A nanobody against a Streptomyces polyketide synthase

A phenylalanine on a strand of the target, a Streptomyces polyketide synthase, offers its ring to the starting nanobody. Other hydrophobic side chains surround it, and nearby helices add a proline and several glutamates.

Target sequence, possibly a single domain: MTEQIDFGSLAPALAFVARLAELHPGLTAPSLTFSGIFPNRVSLCMDSAPEIEAWREALHIPTENVNFSVGADGQMRVGFDAEVSGIEFHAFARFATKQEEAAA

Starting binder: EVQLVESGGGLVQPGGSLRLSCAASGGTSRFDIMGWFRQAPGKEREFVAAILLFFGKTAYADSVKGRFTISADNSKNTAYLQMNSLKPEDTAVYYCAKKDDYGPWDWGQGTLVTVSS

Predicted structure:
């Protein structure tokens, strides 16, 4: 059976993120993604590790939740995964592993 | 400006082991990444392994998982690559690299590893 959710199912996650913006107005605005299948999941995409850390601290997520990987596409990722107040956050920043020719 | 000094390269038989070291100069940041890349003749430089220094998190290329281990001694600003079960395909110049928070990669001059019977 195919499960479908309607837009109203996202209301708790949307409200929580809106409250975060009010409580932490200095945080970097990420690319936010909500799921049409899993209404309590929020993805946060940012450009750097310090931005990820600021979000981790704001959400009071332990440092052991920090993850680090390199994908087949040659991109490094630093991020975290955690549940806060029933909302599953997946945060990450991507940056290249390849030699930067512009640095030369 | 970061200077990187690699050591530990050499000639080894297949199945052998080598340990590379890379000592970095300059300041450190909570999000510094150190690692190794390698370049065989006629090929593009490829990622080998990296460590997120103060978090201790590691990443490896699939071709070296289970055989190579990256580690760091943060008090010496030094990263190590333990290379075990070496194969002829691992023959390359190995470059140490370091990336600060927002900056580009800084590169060492490279150390040659030759795996030959």
């Amino acid at each position: 059976m195919t499960e479908q959710i309607d837009f109203g199912s996202l209301a708790p996650a949307l409200a929580f993120v809106a409250r975060l913006a009010e409580l932490h107005p200095g945080l970097t605005a990420p690319s936010l993604t909500f799921s049409g299948i899993f209404p309590n999941r929020v993805s946060l995409c940012m450009d750097s590790a310090p931005e990820i850390e600021a979000w981790r601290e704001a959400l009071h997520i332990p440092t052991e939740n920090v993850n680090f990987s390199v994908g087949a596409d040659g991109q490094m990722r630093v991020g975290f995964d955690a549940e806060v107040s029933g909302i599953e956050f997946h945060a990450f920043a991507r940056f290249a592993t390849k030699q930067e020719e512009a640095a030369a | 400006e970061v200077q990187l000094v690699e050591s530990g390269g050499g000639l080894v038989q297949p199945g052998g082991s080598l340990r590379l070291s890379c000592a970095a100069s300059g300041g450190t940041s909570r999000f510094d990444i150190m690692g190794w890349f390698r370049q065989a003749p006629g090929k593009e430089r490829e990622f080998v392994a990296a460590i997120l220094l103060f978090f201790g998190k590691t990443a490896y290329a699939d071709s070296v998982k289970g055989r190579f281990t990256i580690s760091a001694d943060n008090s010496k600003n030094t990263a190590y690559l333990q290379m075990n079960s070496l194969k002829p395909e691992d023959t390359a110049v190995y470059y140490c690299a370091k990336k600060d928070d927002y900056g580009p990669w800084d590169w060492g001059q490279g150390t040659l590893v030759t795996v030959s019977s």

All structures here are computed, and every gain, loss or neutral effect is likewise an estimate rather than a measurement. Numbering is sequential along each chain, without an antibody scheme. Each trial mutates the current lead, initially the starting binder, and is compared with it.

The first trial is F55D, in CDR2, where the phenylalanine rests against target T63 and V66. The variant is predicted to lose much of its affinity, and no reliable pose emerges. Aspartate probably covers this patch poorly and brings negative charge near target E53.

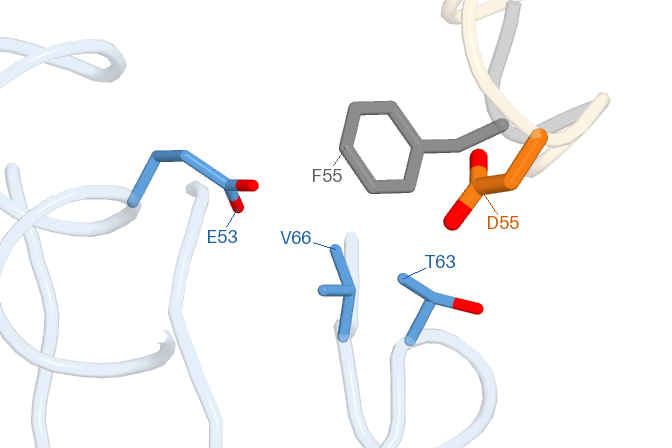
F55D overlaid on the earlier pose near target E53, T63 and V66, with the old side chain gray, the new one orange and target residues blue. These views use one predicted model apiece and draw its polar contacts as dashes; the description keeps to bonds found in a majority of the models.

In I33V+T58M+A59Q, CDR1 residue I33 starts against target F68, M76 and F95. In CDR2, T58 grazes F68, and A59 meets F68, S69 and V70. The predicted effect is unfavorable for binding. The binder shifts: V33 keeps only M76, Q59 loses V70, and M58 remains peripheral. Thinner hydrophobic packing may be responsible, though no mutation can be singled out.

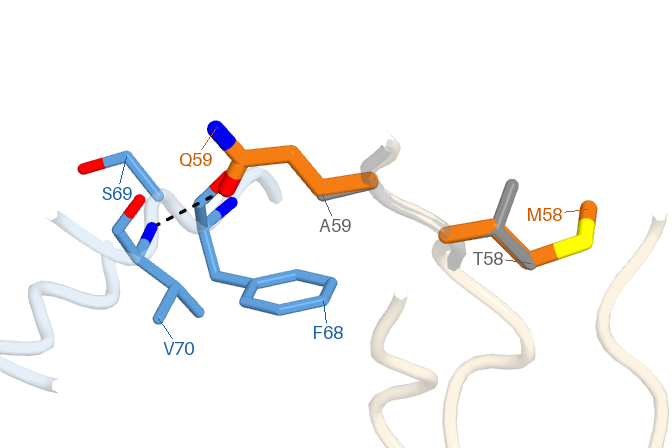
A59Q and T58M near target F68, S69 and V70, with the old binder overlaid on the new pose.

Y102F removes the hydroxyl from a CDR3 ring lying against target S48 and P50. Predicted affinity stays about the same, and the lead is unchanged. Phenylalanine keeps both contacts, suggesting that the ring does the work in this setting.

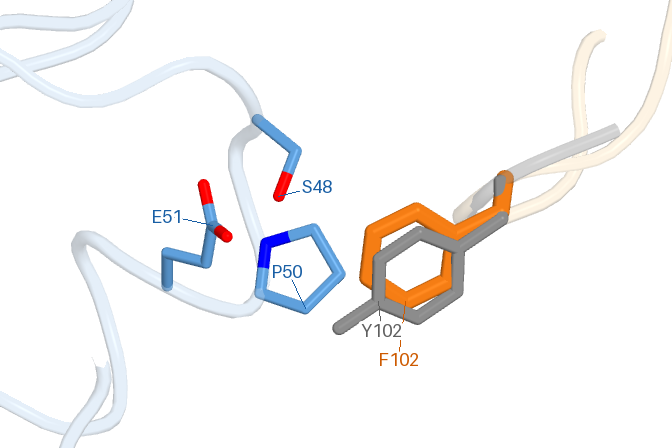
Y102F beside target S48, P50 and E51.

A50W enlarges a CDR2 alanine that touches target F68. The variant is predicted to lose affinity sharply and finds no convincing placement. An indole probably cannot fit where a methyl group meets the target's ring.

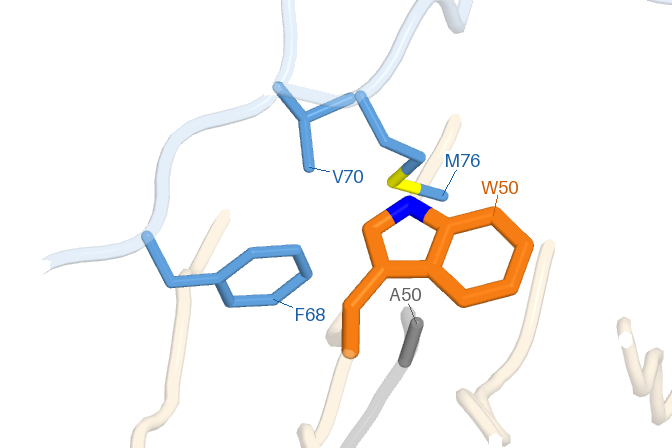
A50W with target F68, V70 and M76.

F55Y adds a hydroxyl to the ring resting on target T63 and V66. The computed effect is favorable for binding, and the variant becomes the current lead. Tyrosine retains both contacts, lies against target E53 and hydrogen-bonds to it. Binder R30 also no longer sits close to the like-charged target R56. The hydroxyl probably helps by engaging the carboxylate without sacrificing ring packing.

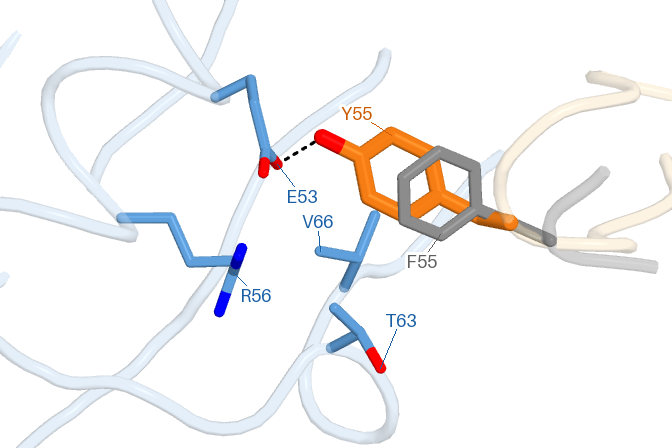
F55Y among target E53, R56, T63 and V66.

D101E lengthens a CDR3 acid in contact with target P50. Predicted affinity goes down. Glutamate still meets P50, and the backbone of binder R45 gains a hydrogen bond to target K98, but binder Y102 loses one it makes to S48 in the lead. The longer side chain may unsettle its neighbor.

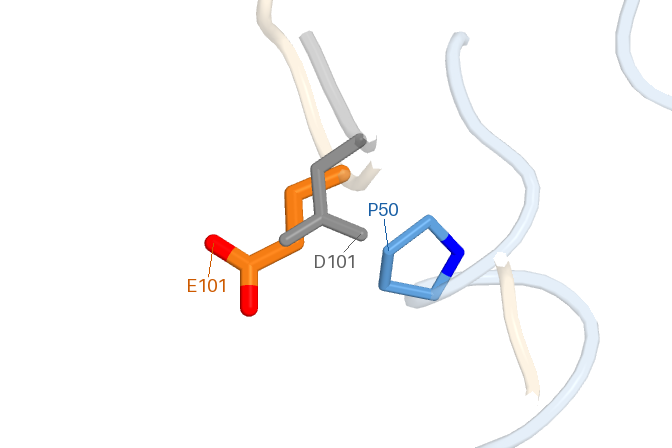
D101E beside target P50.

Y55N+K57P+Y102R replaces the tyrosines bonded to target E53 and S48, along with a CDR2 lysine that touches F68 and hydrogen-bonds to the backbone of E64 and V66. The variant is expected to lose a great deal of affinity, and its pose is unresolved. Both rings are gone, and proline can donate no hydrogen bond; any of these changes could contribute.

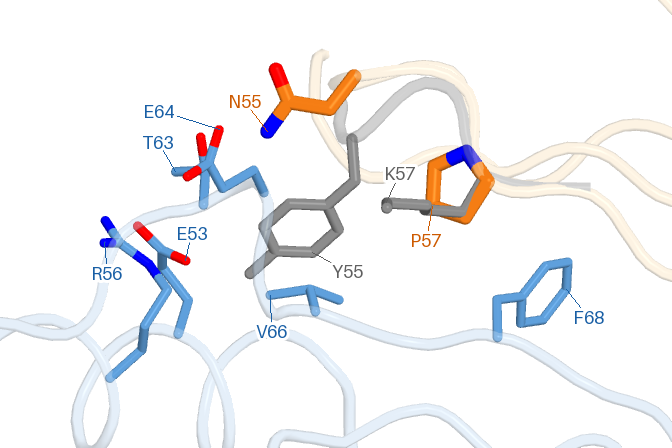
Y55N and K57P overlaid on the earlier pose near target E53, T63, E64, V66 and F68.

Y55M puts a flexible thioether in place of the ring spanning target E53, T63 and V66. The modelled effect on binding is unfavorable. Methionine still reaches E53 and V66 but gives up T63 and the hydrogen bond. Hydrophobicity alone appears insufficient here.

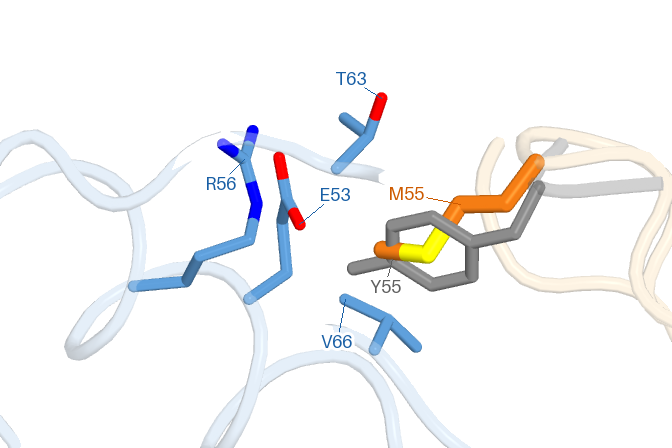
Y55M among target E53, R56, T63 and V66.

L52K changes a CDR2 leucine nestled against target F68 and V78. Predicted affinity falls steeply, with no dependable pose. The likely cost is burying a charge among nonpolar side chains.

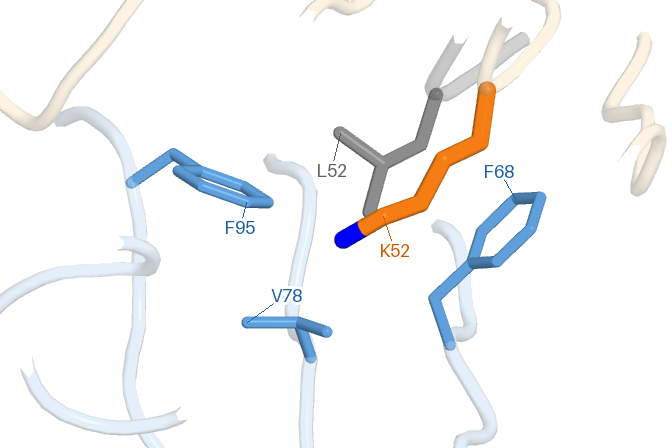
L52K with target F68, V78 and F95.

F31Y+K57S+Y102Q alters the CDR1 ring on target A49, P50 and E53, the lysine bonded to the target backbone, and the tyrosine on S48. The variant is predicted to lose affinity. Y31 preserves the old contacts, S57 keeps only the bond to V66, and Q102 trades S48 for a hydrogen bond to the D47 backbone. The losses at 57 and 102 are plausible causes, though neither is isolated.

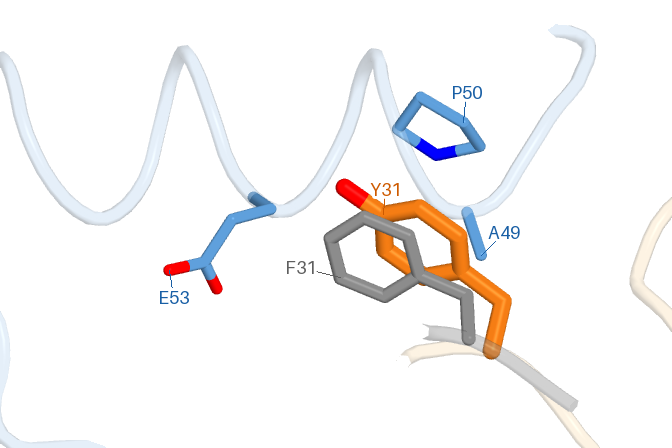
F31Y against target A49, P50 and E53.

In I33P+F54Y+D101E, I33 begins against target F68 and M76, CDR2 residue F54 only brushes E53, and D101 meets P50. The predicted effect favors binding, and this variant becomes the current lead. P33 contacts F68, M76 and F95, E101 adds S48, and Y54 stays at the margin. Binder D32 now meets P50 and Y102 reaches E51, although R30 loses its salt bridge to E53. Since D101E alone was unfavorable, the gain probably comes from its companions or from the combination.

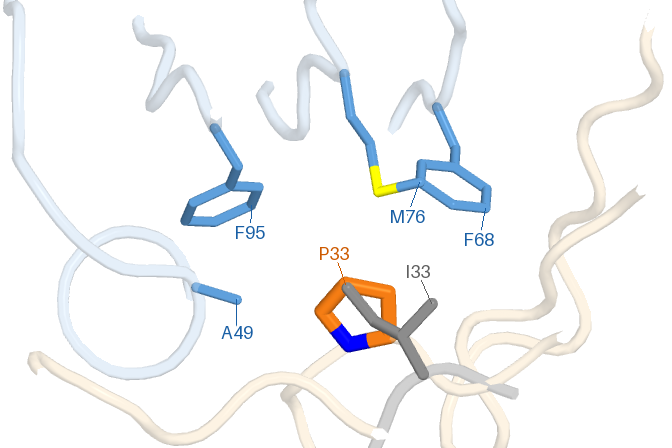
I33P with target A49, F68, M76 and F95.

K57S+Y102Q+W105K replaces the backbone-bonding lysine, the tyrosine now lying along target D47, S48 and E51, and a CDR3 tryptophan on M76. Predicted affinity drops heavily. The binder moves, leaving S57 with only glancing contact and Q102 and K105 near target E100. The salt bridge from framework E44 to target K98 also disappears. Removing several anchors together probably lets the interface slip.

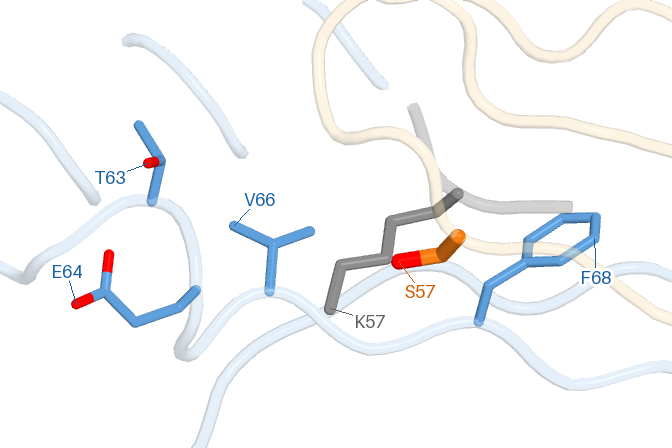
K57S near target T63, E64, V66 and F68.

F31L+Y55Q+Y102T exchanges the rings on target P50 and E53, on E53, T63 and V66, and on D47, S48 and E51. The variant is computed to lose much of its affinity and has no credible pose. The smaller replacements presumably cover too little surface, but their separate effects are unknown.

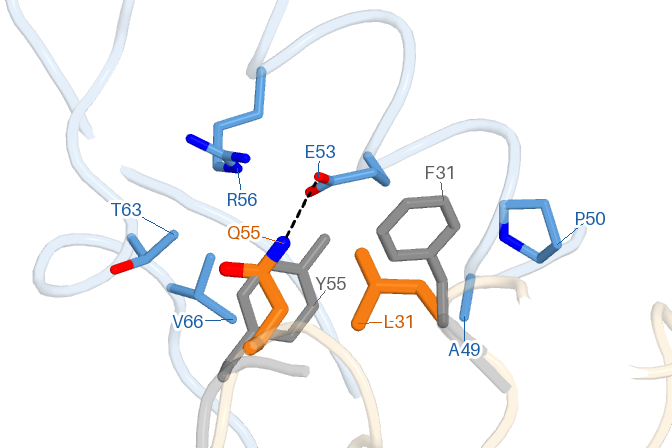
Y55Q and F31L overlaid on the earlier pose near target A49, P50, E53, T63 and V66.

Y55L+E101M+Y102W changes the tyrosines hydrogen-bonded to target E53 and E51, and the glutamate on S48 and P50. The predicted effect is strongly unfavorable for binding. In a shifted pose, L55 keeps T63 and V66, M101 keeps S48 and P50, and W102 retains only S48. Losing the bonds to both target glutamates may explain why these greasier replacements fare poorly.

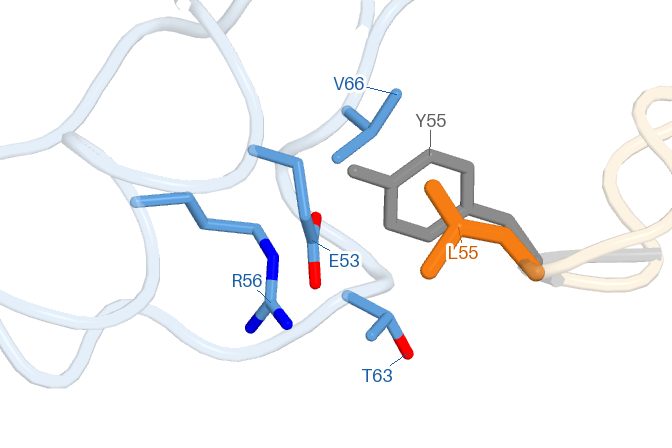
Y55L among target E53, R56, T63 and V66.

E101N shortens and neutralizes the side chain lying on target S48 and P50. Predicted affinity declines. Asparagine hydrogen-bonds to S48 but leaves P50, so in this lead, reaching the proline seems worth more than the new bond.

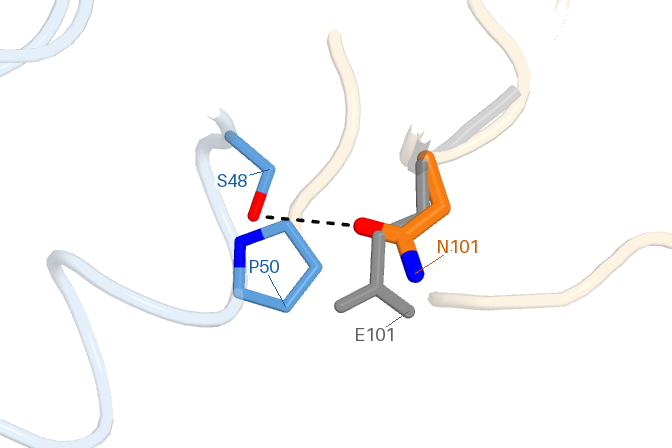
E101N beside target S48 and P50.

In L52F+A59L+Y102K, L52 starts against target F68 and V78, A59 against F68 and S69, and Y102 along D47, S48 and E51. The variant is predicted to bind more weakly. F52 swaps V78 for M76, L59 swaps F68 for V70, and K102 forms a salt bridge with E51. Binder P33 and A50 both lose F68, suggesting that added bulk disturbs the central packing more than the salt bridge can repay.

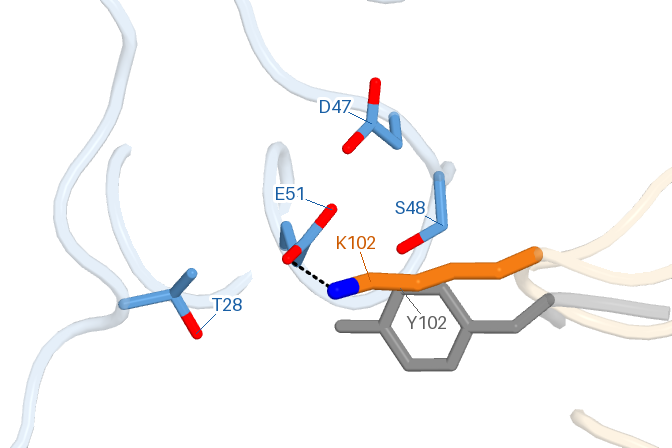
Y102K with target T28, D47, S48 and E51.

The best design overall carries I33P+F54Y+F55Y+D101E. It is predicted to bind far better than the start, with moderate confidence in its modelled interface.

Final binder: EVQLVESGGGLVQPGGSLRLSCAASGGTSRFDPMGWFRQAPGKEREFVAAILLYYGKTAYADSVKGRFTISADNSKNTAYLQMNSLKPEDTAVYYCAKKDEYGPWDWGQGTLVTVSS

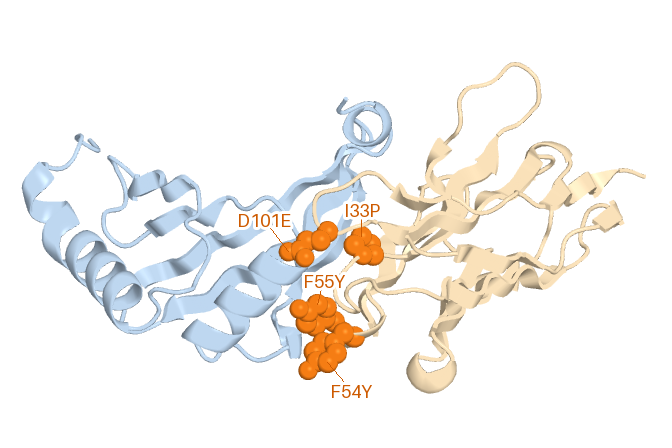
The final complex, with the target pale blue, the binder pale orange and side chains differing from the start as orange spheres.

The predictions favor a close, uncharged fit around target F68, M76, V78 and F95. In the binder, this means a small alanine at 50 and leucine at 52, with P33, A59 and W105 completing the packing, although the evidence for those three comes from combined mutations. Bulk at 50 and positive charge at 52 are changes to avoid.

Around this center, the models prefer side chains that pair packing with hydrogen bonding. The clearest case is binder Y55, which covers target T63 and V66 while bonding to E53; aspartate and methionine both fall short. Binder K57 holds the backbone of E64 and V66, while F31 and, in the final setting, E101 cover P50. Position 102 appears to suit tyrosine, or phenylalanine in the starting context. Trading these rings for smaller polar side chains, or removing several anchors at once, is predicted to weaken binding.